User: The target is a bacterial protein with the N-terminal domain of a PadR transcription regulator: MTQSISDLEVLALAALLRLGEDAYGIAIRDDIAARTGRDVSIGSLYKALQRLEDRGLVDAWIGEPTSVRGGRAKKHFRVLPAGKEALEASLRSLQNMVDGLGLDWKAS

The starting binder is a nanobody, numbered sequentially rather than by an antibody scheme: EVQLLESGGGEVQPGGSLRLSCAASGFTVSDYAMHWYRQAPGKQREWVSTIDTYGGTRYAESVKGRFTISRDNAKNTLYLQMSSLRAEDTAVYYCARRDKGGPGTYVWGQGTLVTVKP

Structure prediction before any mutation:
């Protein structure tokens, strides 16, 4: 049974696809803000990413720490095939709902 | 140790049905998103289906309406019920779980061959 994904999950999946396998939470938040103007808290974003991982839609792992900076390893994410399917299904559903309404949404 | 063992493959006529099984040990299947992949000769391994920890299911477009993923938590076993089989479904089928050890790693089973013959 296909399950819907939330608005924030749609944005997170899209950001991950744009950023690639080096994506981590702050980069995802910044991409969402730059593209949509939404200022999503890092906590809400990690909660959304955890739900996507539990659903098999994204993969998550701890990257290797860089020895040059001595910093902590960051949690990285990438979209899995099921996640791409989920994003496409959500977009198709929205397109089906708005089709024929004459909306002006390409003016940005 | 985490292990996956596929079974249930075989030869079948077009339009036929098979049920694949994936017995898991070393972890509880309901704690992870579980996947089926397949690999046809000379092609890359491709995603077929996923069942998530909530029981939600997703399918590649090429198999929607024909394949059903499920699990039996008491038997710690993942299933793929395949119906309306076609020649393009011929492949080695693998069950898979994401591995925590590094990027892009999976725990794979050995695979089970499905052959759809004319």

Where does it sit?

Expert: It covers the target's N-terminus, helical residues including Arg55, Ala82 and Glu85, and a strand bearing Asp59 and Trp61. However believable, all structures and binding effects here are computed, not measured. Each design is built on and compared with the best so far, called the reference.

User: If the starting reference acquires R58K/Y106F, which way does binding move?

Expert: Sharply downward, most likely. In the reference, binder Arg58 hydrogen-bonds to the target's Gln3 backbone, rests against Ala82 and Ala86, and forms a salt bridge with Glu85. Binder Tyr106 only grazes the target. The variant has no reliable placement, and neither substitution can be blamed alone.

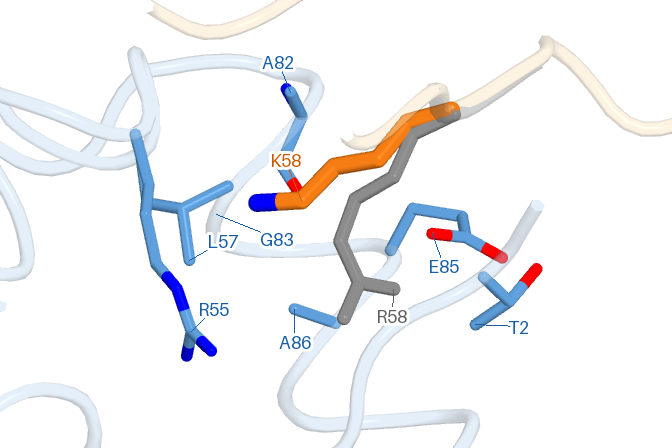
R58K overlaid on the reference pose near target Ala82, Glu85 and Ala86, with the old side chain gray, the new orange and target residues blue. The close-ups each come from a single predicted structure, whose polar contacts are dashed; the description keeps to bonds found in a majority of the models.

User: Would D52S be a gain or a loss?

Expert: A large predicted loss. Binder Asp52 lies against target Arg55, and with serine no convincing complex emerges. A negative charge beside that arginine probably matters.

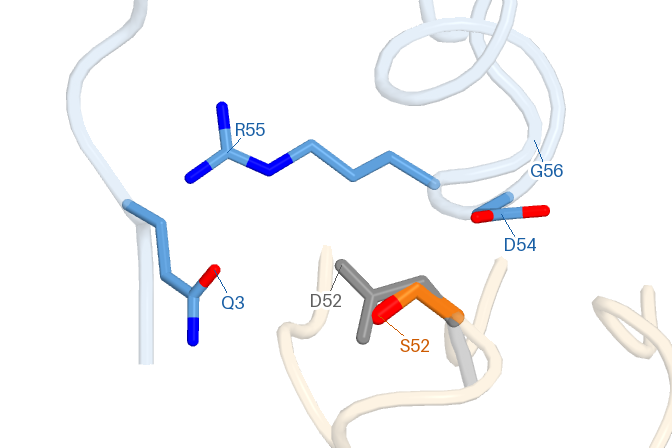
D52S overlaid on the reference pose, near target Asp54 and Arg55.

User: What does G104F/Y106L do to binding?

Expert: It greatly weakens predicted binding. Both original binder residues, in CDR3, only brush the target around Arg78. The variant's position is uncertain, so contacts cannot explain the drop.

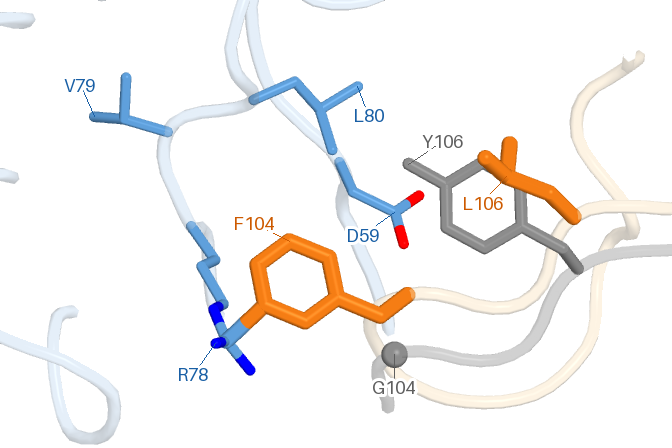
G104F/Y106L with target Asp59, Arg78 and Leu80.

User: Does A33D help or hurt?

Expert: It is predicted to hurt badly. Binder Ala33, in CDR1, lightly touches target Asp54, Arg55 and Gly56. The variant finds no dependable fit, perhaps because a carboxylate is costly to bury so near target Asp54.

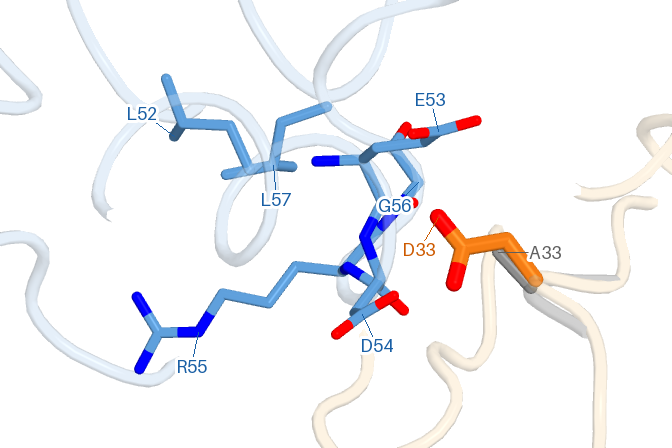
A33D overlaid on the reference pose, near target Asp54, Arg55 and Gly56.

User: What is your verdict on R58N/G104Y: a help, a hindrance, or neither?

Expert: A major hindrance, by prediction. Asparagine lacks the reach and charge that binder Arg58 uses to pair with target Glu85. That may contribute, but the substitutions come together and the complex cannot be modelled with confidence.

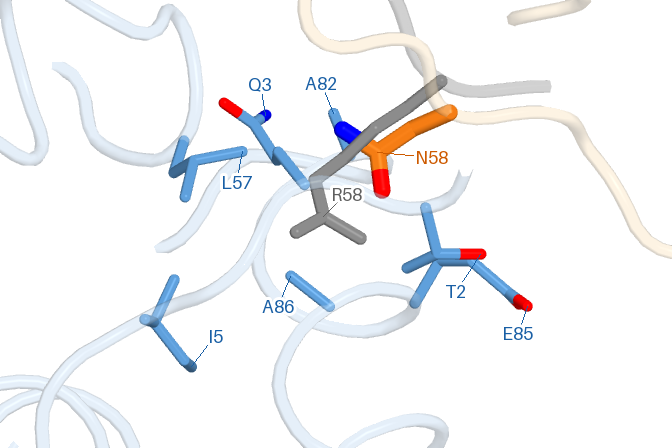
R58N with target Gln3, Ala82 and Glu85.

User: Does D52S/R98Q make this a better binder?

Expert: No, a far worse one in the predictions, with no trustworthy pose. Glutamine cannot keep binder Arg98's salt bridge to target Asp59. However, D52S alone is already very damaging, so the cost of R98Q is unknown.

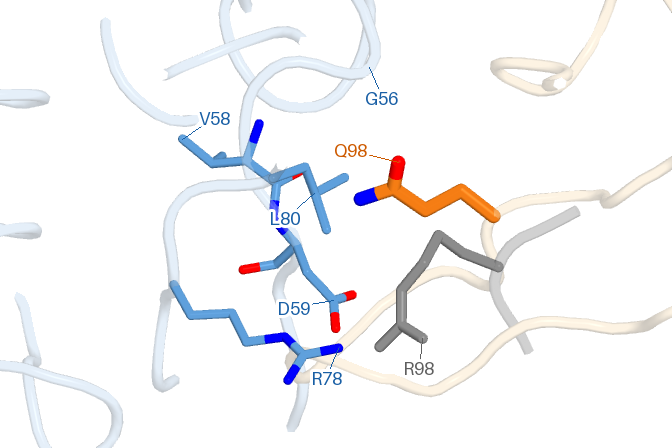
R98Q overlaid on the reference pose, near target Asp59 and Arg78.

User: Suppose the reference takes on A33V. Where does binding go?

Expert: Upward, most likely, and this design becomes the reference. Valine packs against target Gly56, which alanine only skims. Binder Arg58 also settles against target Glu85, while binder Thr53 loses its hydrogen bond to the target's Asp54 backbone. Given the aspartate result, this spot seems to suit modest nonpolar bulk.

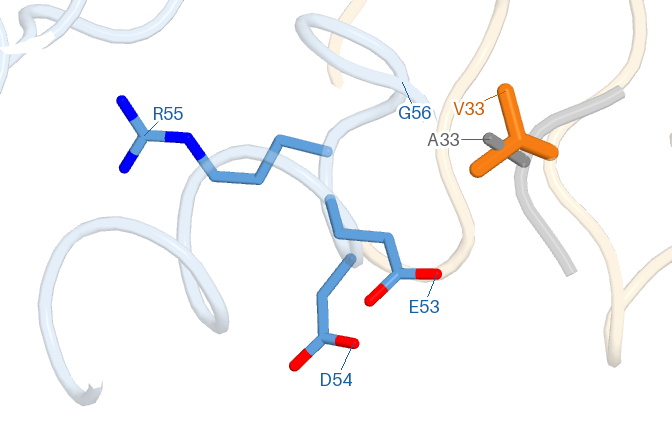
A33V with target Asp54, Arg55 and Gly56.

User: Is G101Y/G104Q a gain or a loss?

Expert: A predicted loss. Binder Gln104 hydrogen-bonds to target Glu21 and leans on Arg78, which glycine hardly reaches. Binder Tyr101 finds no lasting partner, whereas Gly101 grazes target Trp61. The added contacts do not explain the decline.

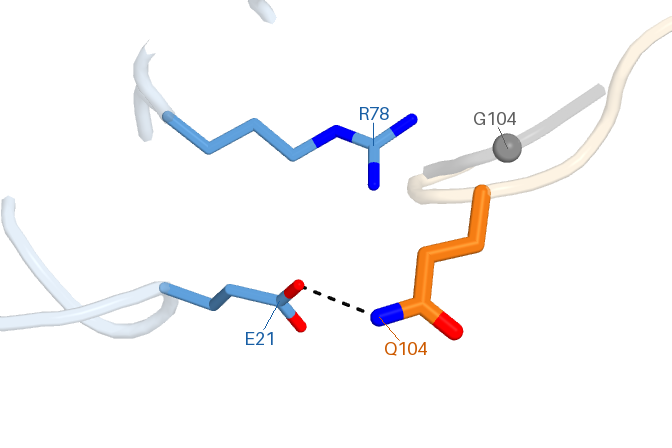
G104Q with target Glu21 and Arg78.

User: How does Y54R/Y59F affect binding?

Expert: It strengthens predicted binding, and both substitutions join A33V in the reference. The contacts offer no clear reason. Binder position 54 goes from faint contact to nothing steady, and position 59 only brushes target Glu85 either way. Binder Thr50 even loses its packing with target Ala82, and binder Thr57 a backbone hydrogen bond with target Met1.

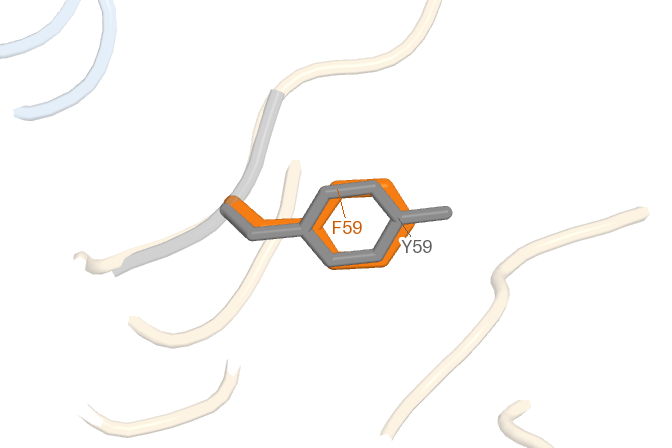
Y59F, with no target residue near enough to draw.

User: Does G56E/F59Y help or hurt?

Expert: It hurts in the predictions. Unlike glycine, binder Glu56 packs against target Gln3 and forms a salt bridge with Arg55, while binder position 59 stays peripheral. An exposed ion pair may not repay the cost of shedding water, though neither substitution is isolated here.

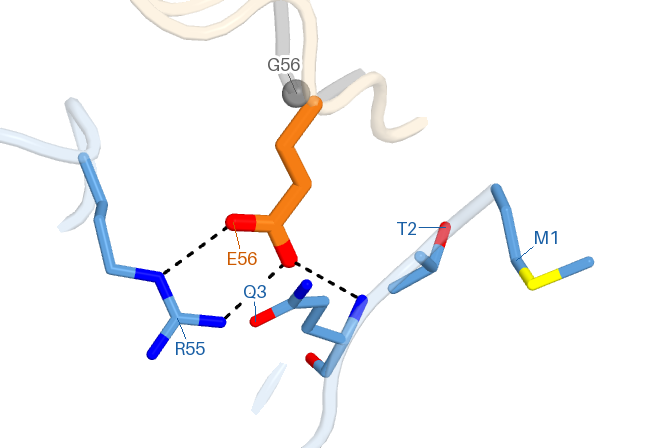
G56E with target Gln3 and Arg55.

User: How do you judge R54Y/R58Y: help, hindrance, or neither?

Expert: A severe predicted hindrance. Binder Tyr54 gains contact with target Arg55, and binder Tyr58 lies against target Leu57 and Ala82. But Arg58's hydrogen bond to target Gln3 and salt bridge to Glu85 are gone, and packing is plausibly a poor trade for them.

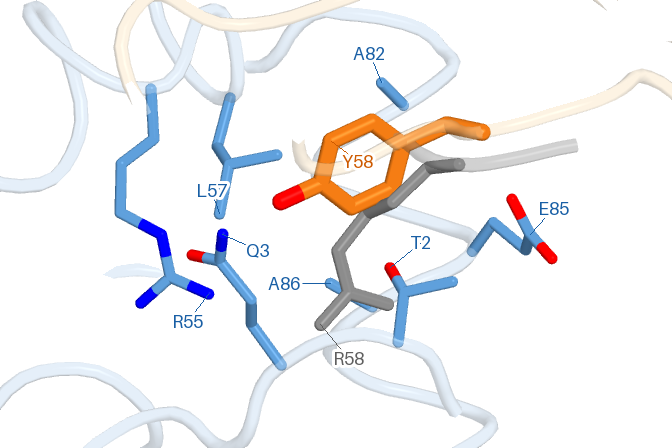
R58Y with target Gln3, Leu57, Ala82 and Glu85.

User: Is the binder better with Y106R?

Expert: No, it is predicted to be much worse. In this reference, binder Tyr106 hydrogen-bonds to target Asp59, and arginine makes a salt bridge there instead. That looks attractive, so the contacts leave the result unexplained. Repulsion from nearby target Arg78 is one possibility.

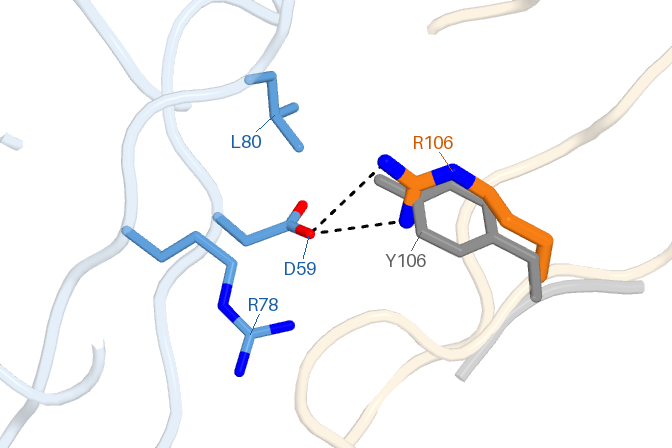
Y106R with target Asp59, Arg78 and Leu80.

User: If the reference picks up F59Y/G104Y, which direction does binding take?

Expert: Probably neither; predicted binding stays about level, and the reference stands. Binder Tyr104 rests on target Arg78, which glycine only grazes, while binder position 59 remains marginal. The added packing may be worth little, or the substitutions may offset each other.

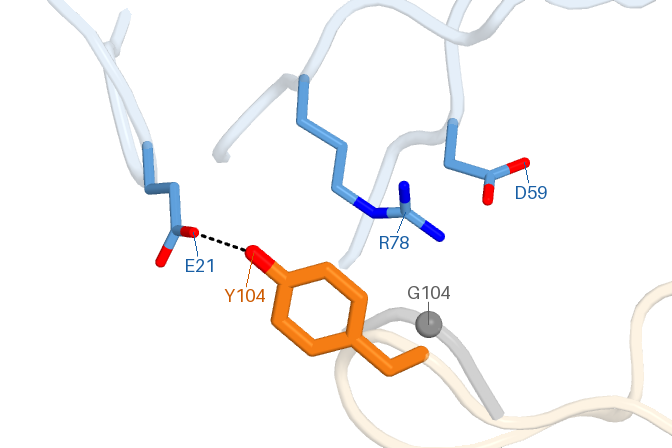
G104Y with target Glu21, Asp59 and Arg78.

User: Would G101R/G104Y count as a gain or a loss?

Expert: A predicted gain, and both substitutions enter the reference. Here binder Tyr104 nestles among target Asp22, Asp59, Ala60, Trp61 and Arg78. It hydrogen-bonds to target Asp22 and the backbones of His76 and Phe77, while its own backbone bonds to Arg78. Binder Lys100 also gains a salt bridge to target Glu53.

Binder Arg101, like the glycine before it, scarcely meets target Trp61. It might help the loop seat the tyrosine, but this design also differs from the previous one at binder position 59, so the credit cannot be assigned.

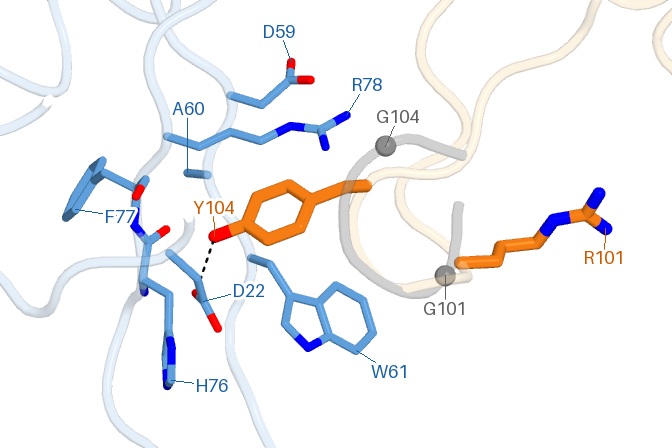
G101R/G104Y with target Asp22, Asp59, Trp61 and Arg78.

User: What does T50M do to binding?

Expert: It weakens modelled binding considerably. Methionine presses on target Gly56 and Ala82, which threonine only skims. Meanwhile binder Lys100 loses its salt bridge, and Tyr104 its packing with target Asp59 and Ala60. The longer side chain may wedge the binder out of position.

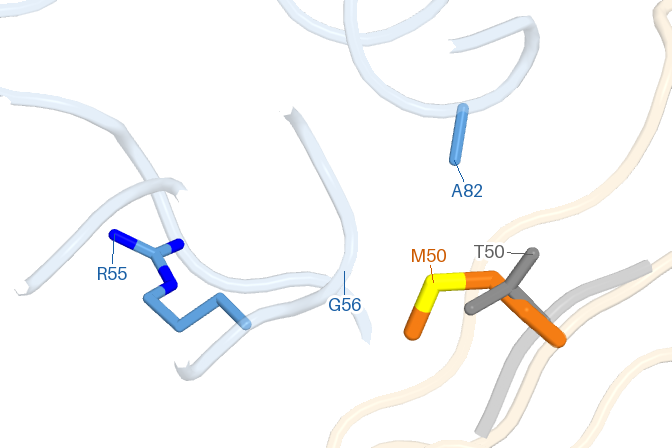
T50M with target Arg55, Gly56 and Ala82.

User: Does F59R/Y104I help or hurt?

Expert: It is expected to hurt a great deal. Binder Ile104 still meets target Asp59, Trp61 and Arg78, but the tyrosine's hydrogen bonds vanish. Binder Arg59 gains a hydrogen bond to target Thr2, while binder Lys64 loses its salt bridge to target Glu85. Either substitution could be responsible.

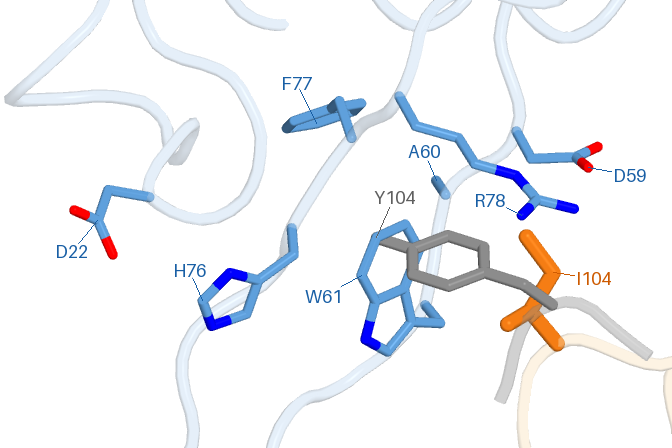
Y104I with target Asp22, Asp59, Trp61 and Arg78.

User: And your verdict on P103Y: help, hindrance, or neither?

Expert: A large hindrance, as computed. Binder Pro103 sits against target Trp61, whereas tyrosine contacts target Gly43 and Tyr46 instead. Binder Tyr104 also loses its hydrogen bond to target Asp22. Proline's rigid ring may hold the loop in a shape that serves its neighbour.

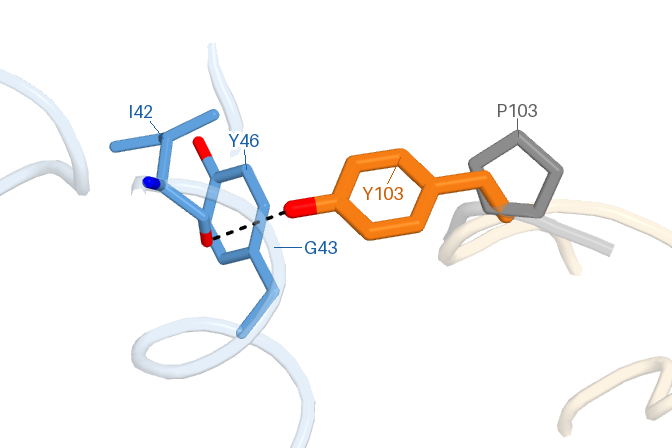
P103Y with target Gly43 and Tyr46, the old binder overlaid on the new pose.

User: Which design comes out best overall?

Expert: The one carrying A33V/Y54R/Y59F/G101R/G104Y, which has a confidently modelled interface and is predicted to bind far better than the start: EVQLLESGGGEVQPGGSLRLSCAASGFTVSDYVMHWYRQAPGKQREWVSTIDTRGGTRFAESVKGRFTISRDNAKNTLYLQMSSLRAEDTAVYYCARRDKRGPYTYVWGQGTLVTVKP

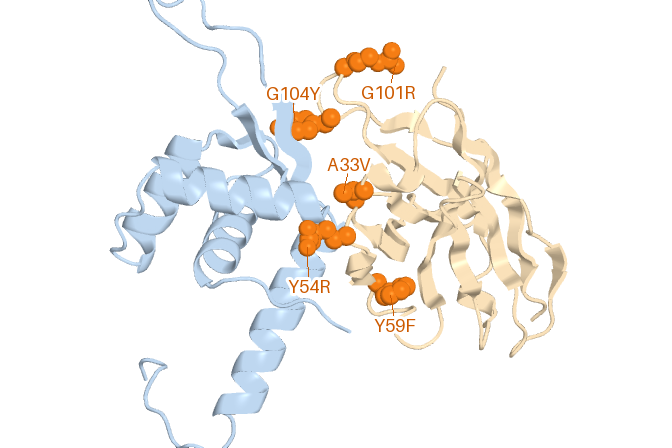
The whole final complex, target pale blue and binder pale orange, with side chains that differ from the start as orange spheres.

User: What does this target want from a binder?

Expert: Along the target's strands, the predictions favor a CDR3 combining rings with hydrogen bonds: binder Pro103 against target Trp61, Tyr104 reaching target Asp22 and Arg78, and Tyr106 and Arg98 engaging target Asp59. Around target Arg55 and Gly56, they favor the binder's acidic Asp52, nonpolar Val33 and compact Thr50. Target Glu85 pairs with the binder's long, positive Arg58 and Lys64, beside its packing Trp47, although Arg58 is only replaced alongside other substitutions and the other two are never varied.

The predictions argue against an acid at binder position 33, methionine at 50, serine at 52, tyrosine at 103 and arginine at 106. They also caution against adding a contact at the expense of existing hydrogen bonds and salt bridges without checking how the whole binder sits.